The target is a type II toxin-antitoxin system toxin of the RelE/ParE family, from Candidatus Wolfebacteria; the sequence used may be a single domain of it.

Target sequence: MYKIVYTKVFERDFKKLDNSIAKRILDKISELAQNPHNIELLKHSPKDLPNLCKLRMGDWRILFWTDFKNKIITLYAVEHRSKIYRNLE

The site lies toward its N-terminus, taking in the start of the chain, a strand from Lys3 to Tyr6, and helical residues between Glu11 and Gln34. The binder is a nanobody, numbered sequentially along its chain.

Starting nanobody: QVQLQESGGGLVQAGGSLRLSCAASGNISDIYFMGWYRQAPGKEREFVAAISKLGTTVYADSVKGRFTISRDNAKNTVYLQMNSLKPEDTAVYYCASDDGSYWGQGTQVTVSS

Nothing was measured in a lab: the structures were predicted, and every effect was judged from the model's rating of the interface. Each mutant was compared with the parent, the best design up to that point. The model could not place the starting nanobody with confidence, so it had no reliable contacts.

## Mutant 1: Y32K

The binder's Tyr32, in CDR1, became lysine, trading an aromatic ring for a flexible, positive chain. The mutant was predicted to bind worse and was dropped. Its placement was also uncertain, leaving no contacts to explain the decline.

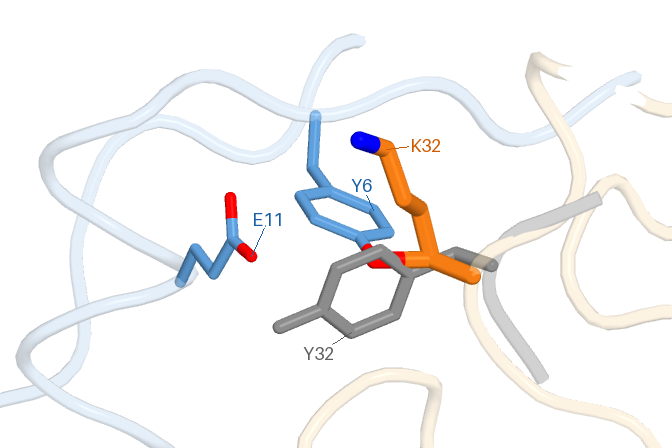
Y32K beside the target's Tyr6 and Glu11, with the old side chain gray, the new one orange and target residues blue. The close-ups each come from a single predicted structure, whose polar contacts are dashed; the text counts only contacts that most of the models share.

## Mutant 2: Y32F

Phenylalanine at the same position kept the ring and removed only the hydroxyl. The model rated it level with the parent, which stayed. Although neither had a settled pose, the contrast with lysine suggested that the ring mattered.

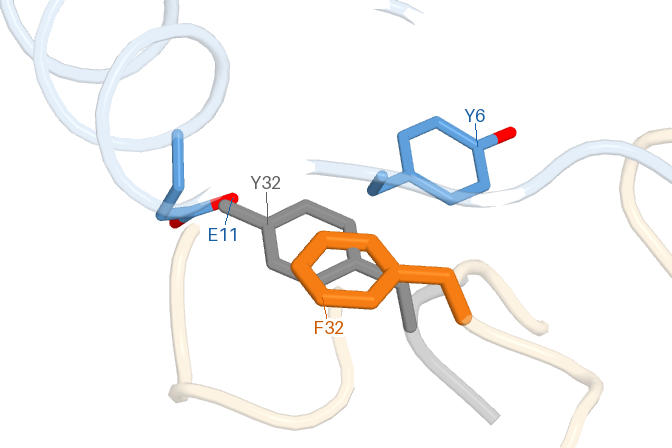
Y32F with the target's Tyr6 and Glu11.

## Mutant 3: V58W

In CDR2, the binder's compact Val58 gave way to tryptophan. This change was expected to hurt and was set aside. Excess bulk was a possible cause, but there was no dependable pose to check.

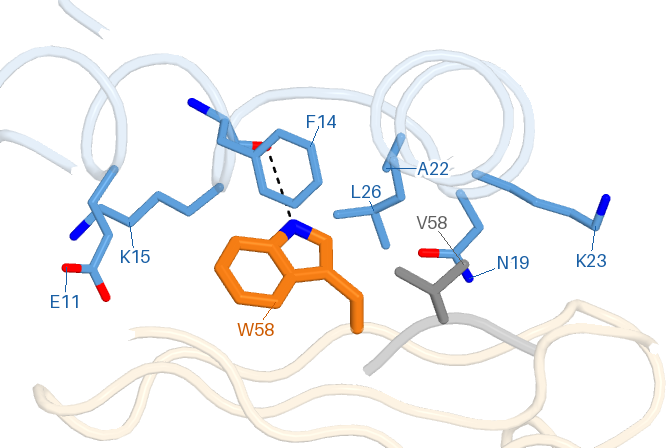
V58W with the target's Glu11, Phe14, Lys15, Asn19, Ala22, Lys23 and Leu26.

## Mutant 4: T57I

The binder's neighboring Thr57 became isoleucine, still branched but without a hydroxyl. The result was inferior by the score and was not kept. The complex remained ill defined, and the reason was unclear.

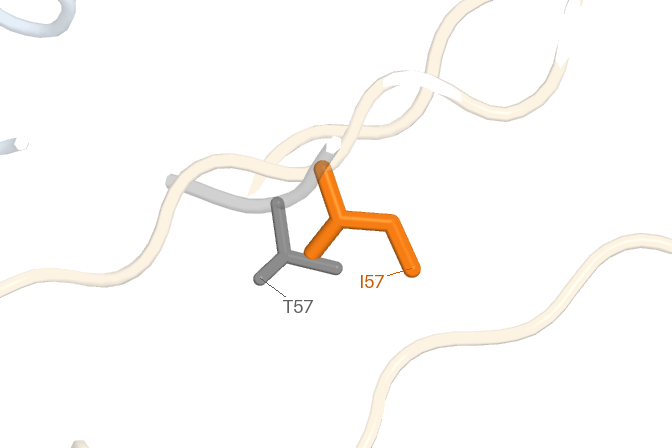
T57I, with no target residue close enough to draw.

## Mutant 5: F33W

The binder's Phe33, in CDR1, was enlarged to tryptophan. The mutant was less likely to bind, by the model, so phenylalanine stayed. The bigger ring brought no reliable placement.

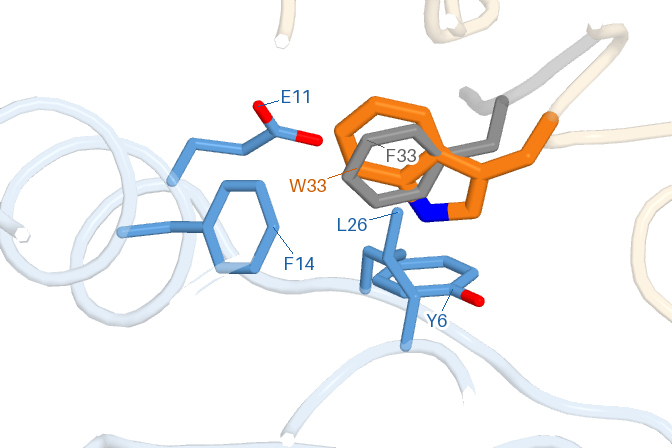
F33W with the target's Tyr6, Glu11, Phe14 and Leu26.

## Mutant 6: F33Y

Tyrosine added just a hydroxyl to the same ring. It made a poorer predicted binder, again without a trustworthy pose, and was discarded. A polar tip may have been unwelcome here.

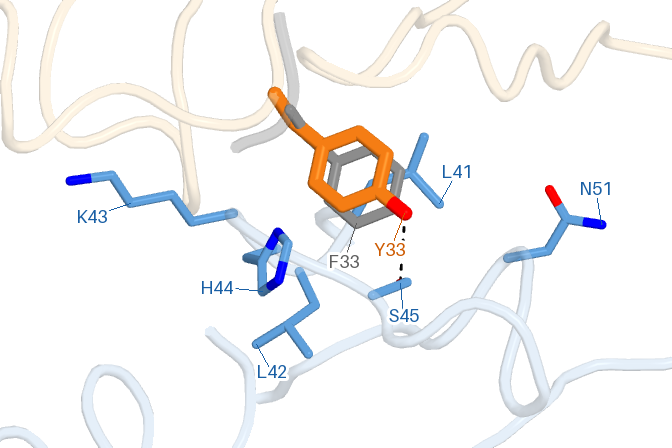
F33Y, with the old binder laid onto the new pose, near the target's Leu41 to Ser45 and Asn51.

## Mutant 7: L54R

Positively charged arginine replaced the binder's hydrophobic Leu54 in CDR2. Predicted binding worsened, and leucine was retained. With the pose unresolved, no particular contact could be blamed.

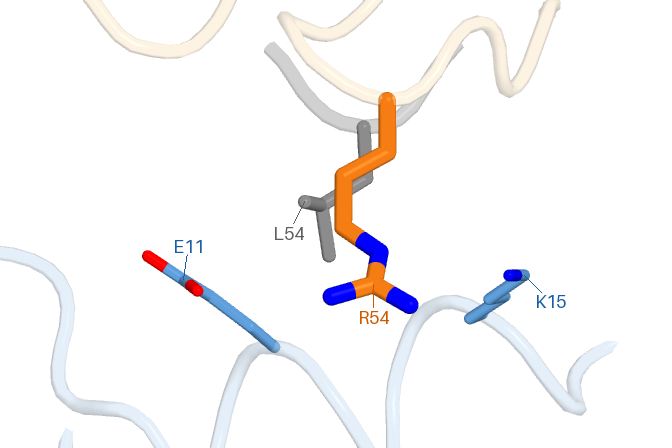
L54R with the target's Glu11 and Lys15.

## Mutant 8: A50L

The binder's Ala50, at the start of CDR2, grew into leucine. By the score this was inferior to the parent, which was kept. The model still found no convincing arrangement that might explain why.

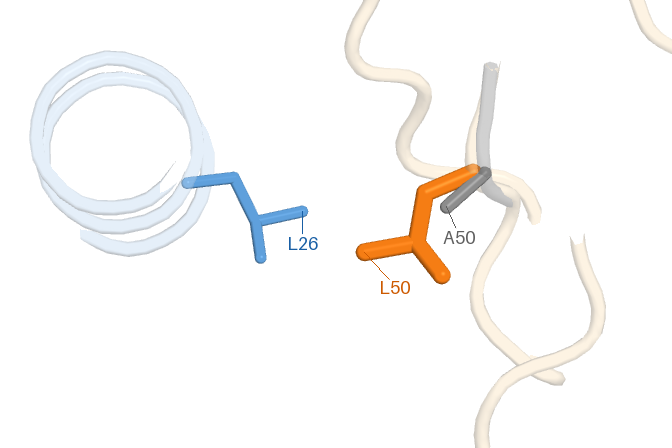
A50L, with the old binder laid onto the new pose, near the target's Leu26.

## Mutant 9: F33L

Leucine kept the binder's position 33 hydrophobic but removed its ring. The change was expected to hurt and was rejected. The pose stayed uncertain, though hydrophobicity alone seemed insufficient here.

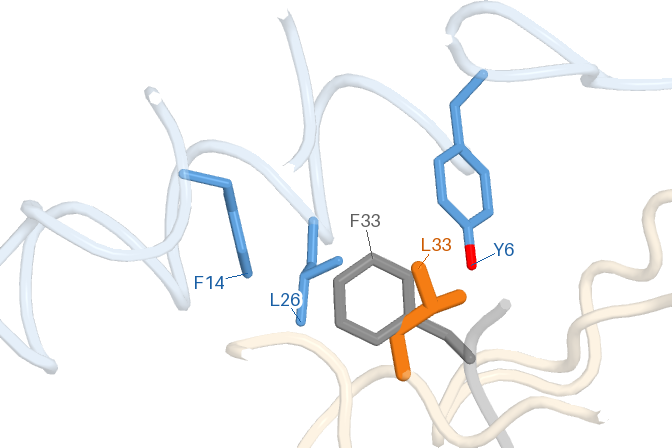
F33L with the target's Tyr6, Phe14 and Leu26.

## Mutant 10: D99Y

In CDR3, the binder's acidic Asp99, which had no established partners, became tyrosine. This mutant was predicted to bind better and became the parent.

The nanobody now took a defined position. Its Tyr99 hydrogen-bonded to the target's Tyr6 and lay against that ring, Leu26, Ile29 and Ser30. The gain could have come from covering this largely nonpolar patch, or from removing a negative charge that suited it poorly.

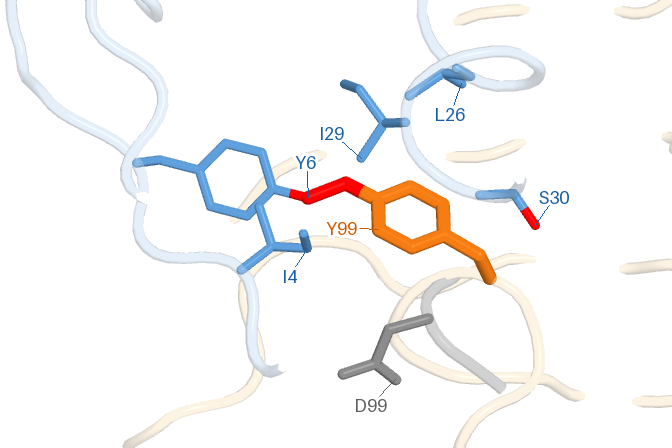
D99Y, with the old binder laid onto the new pose, among the target's Ile4, Tyr6, Leu26, Ile29 and Ser30.

## Mutant 11: Y99V

The binder's Tyr99, touching the target's Tyr6, Leu26, Ile29 and Ser30, was cut down to valine. The mutant was superior by the score and was carried forward.

Val99 met only the target's Ser30, and the binder's Lys64 lost its contact with the target's Asn19. These contacts did not explain the improvement. They did suggest that tyrosine's ring and hydrogen bond were dispensable, and that losing aspartate had been what counted.

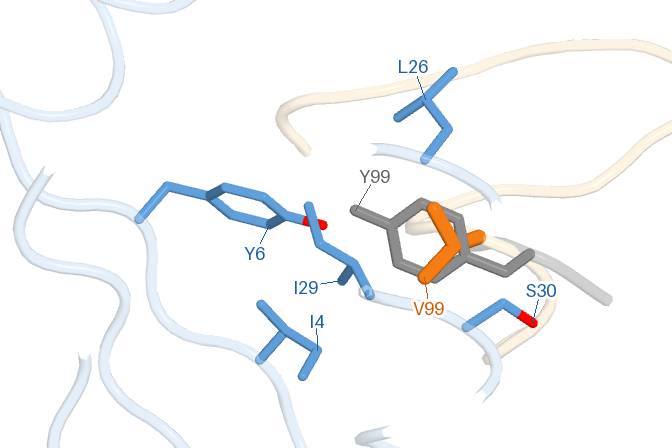
Y99V with the target's Ile4, Tyr6, Leu26, Ile29 and Ser30.

## Mutant 12: V99N

The binder's Val99, resting on the target's Ser30, became asparagine. Predicted binding was essentially unchanged, so valine remained.

Asn99 hydrogen-bonded to the target's Tyr6, made a backbone hydrogen bond to Ser30, and touched Ser30 and Ala33. The added bonds may only have repaid the cost of taking an amide out of water. Since asparagine resembles aspartate in shape, the starting residue's drawback was probably its charge.

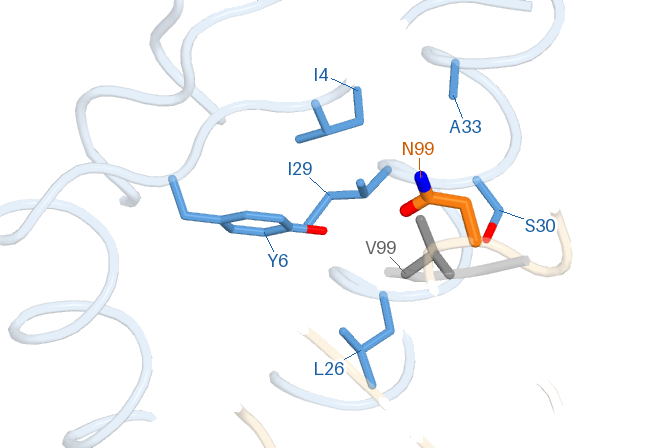
V99N with the target's Ile4, Tyr6, Leu26, Ile29, Ser30 and Ala33.

## Mutant 13: V58Y

In this parent, the binder's Val58 sat among the target's Phe14, Ala22, Lys23 and Leu26. Replacing it with tyrosine gave a far poorer predicted binder, which was dropped.

The model could no longer place the nanobody reliably. Tryptophan had also hurt here, so this mostly hydrophobic hollow probably had room for valine but not for a large ring.

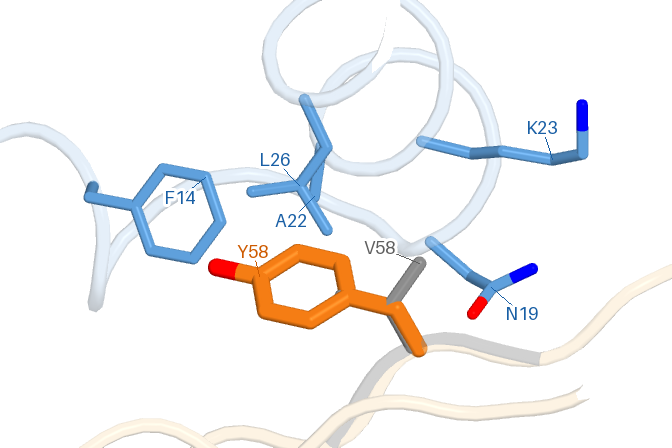
V58Y, with the mutant laid onto the earlier design's pose, among the target's Phe14, Asn19, Ala22, Lys23 and Leu26.

## Mutant 14: F33S

The binder's Phe33, nestled against the target's Tyr6, Phe14 and Leu26, was reduced to serine. The mutant was much less likely to bind, by the model, and was not kept.

The defined pose disappeared, probably because a small polar group could not fill this hydrophobic center. Tryptophan, tyrosine and leucine had also fallen short, albeit in an unsettled complex, pointing to a need for phenylalanine's particular size and nonpolar ring.

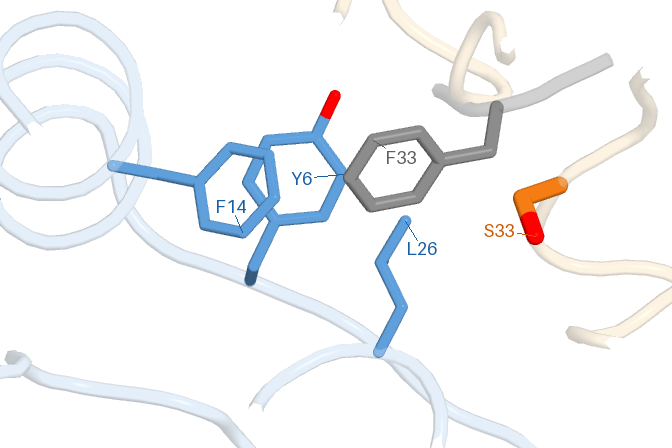
F33S with the target's Tyr6, Phe14 and Leu26.

## Mutant 15: G100R

The binder's Gly100, in CDR3, only grazed the target's Met1. Changing it to arginine was expected to help, and the mutant became the parent.

Arg100 formed a salt bridge with the target's Asp27, while the binder's Val99 gained contact with the target's Ala33. Pairing opposite charges was the likely benefit, and replacing flexible glycine may also have steadied the loop.

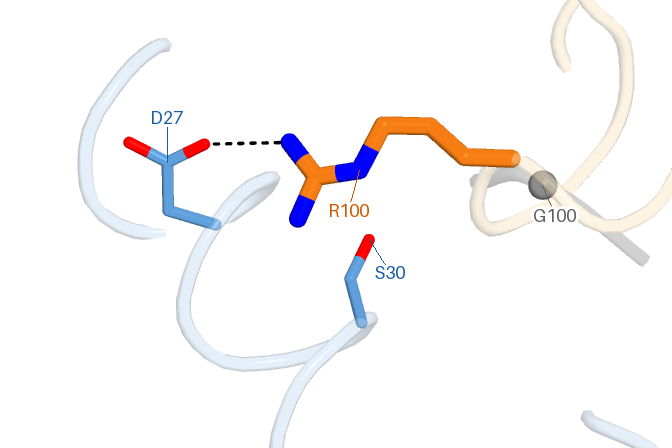
G100R with the target's Asp27 and Ser30.

## Mutant 16: V99Y

With Arg100 in place, the binder's Val99 touched the target's Ile29, Ser30 and Ala33. Restoring tyrosine left the score about even, and valine was kept.

Tyr99 held those contacts and reached the target's Met1 and Ile4, hydrogen-bonding to Ile4's backbone and making a backbone hydrogen bond to Ser30. The binder's Arg100 also gained a hydrogen bond to that serine, but its Tyr32 stopped packing against the target's Glu11. Gains and losses may have canceled. Valine's earlier advantage over tyrosine apparently depended on the surrounding loop.

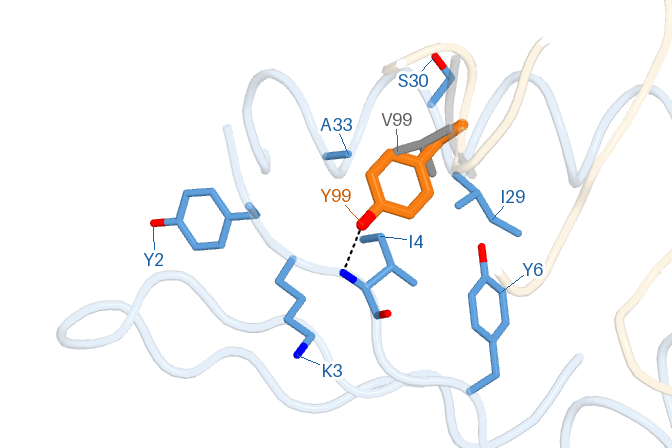
V99Y with the target's Tyr2, Lys3, Ile4, Tyr6, Ile29, Ser30 and Ala33.

## Mutant 17: S101Q

The binder's Ser101, in CDR3 and just brushing the target's Met1, was lengthened to glutamine. This was a better predicted binder and took over as parent.

Gln101 lay against the target's Met1. Its extra reach probably let it cover more of the methionine while remaining polar enough for the edge of the interface.

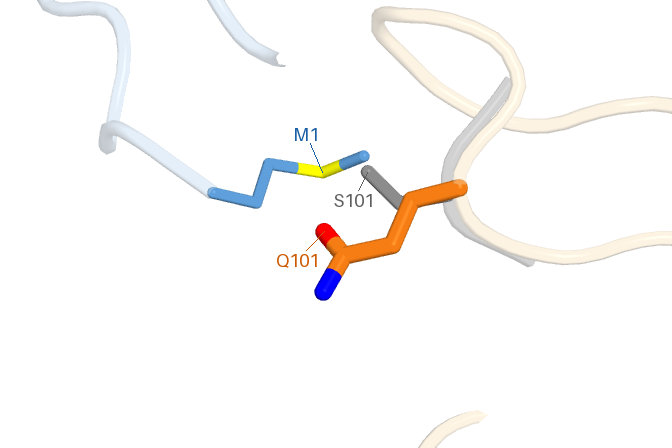
S101Q with the target's Met1.

## Mutant 18: Y32L

The binder's Tyr32, which touched the target's Tyr6 and Glu11 and hydrogen-bonded to the latter, became leucine. The mutant was predicted to bind far worse and was rejected.

It had no dependable pose. Lysine had also hurt while phenylalanine was neutral, so the aromatic ring was the likelier requirement. Phenylalanine was tried only before the pose settled, however, leaving the hydroxyl's value open.

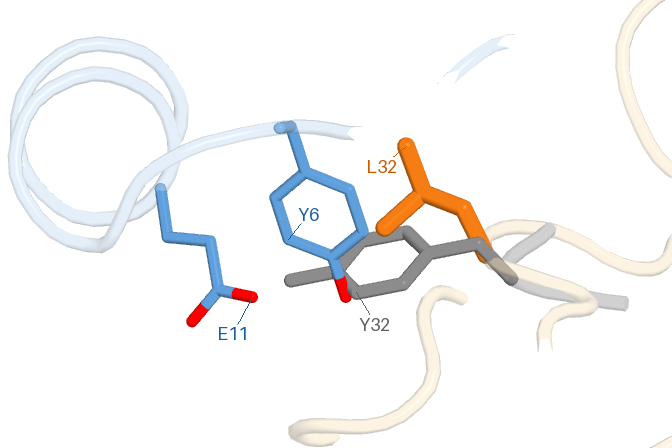
Y32L with the target's Tyr6 and Glu11.

## The best design and what the target wants

The best design was mutant 17, carrying D99V+G100R+S101Q, all in CDR3. It was predicted to bind far better than the start, with a moderately confident interface.

Final nanobody: QVQLQESGGGLVQAGGSLRLSCAASGNISDIYFMGWYRQAPGKEREFVAAISKLGTTVYADSVKGRFTISRDNAKNTVYLQMNSLKPEDTAVYYCASDVRQYWGQGTQVTVSS

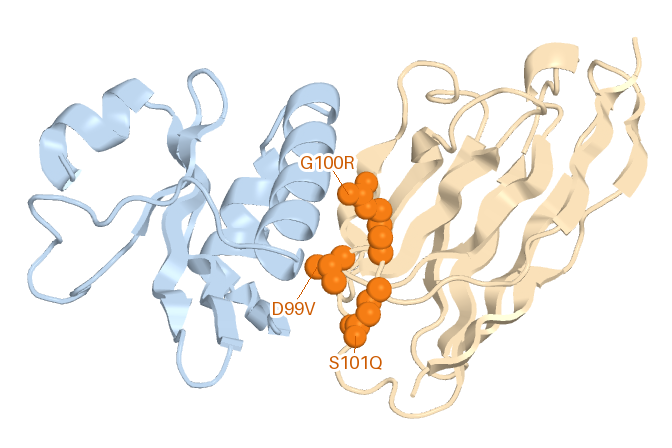
The final complex, with the target pale blue, the binder pale orange and side chains that differ from the start as orange spheres.

The predictions favored a closely fitted hydrophobic center: binder Phe33 against the target's Tyr6, Phe14 and Leu26, and compact Val58 against the target's Phe14, Ala22, Lys23 and Leu26. Beside it, they favored an aromatic ring at binder position 32, facing the target's Tyr6 and Glu11.

In CDR3, they favored an uncharged residue at 99, where valine served as well as larger or more polar alternatives, a positive arginine at 100 for the target's Asp27, and glutamine's reach at 101 for the target's Met1. The binder's Asp30 also paired with the target's Lys3, and its Ser52 and Thr56 hydrogen-bonded to the target's Glu11, though these positions were never varied.

The model's clearest warnings were against large rings at binder position 58, replacing Phe33, losing the ring at 32 and keeping aspartate at 99. A50L, L54R and T57I were also disfavored, but only before a pose emerged. Extra contacts alone did not make a better predicted binder.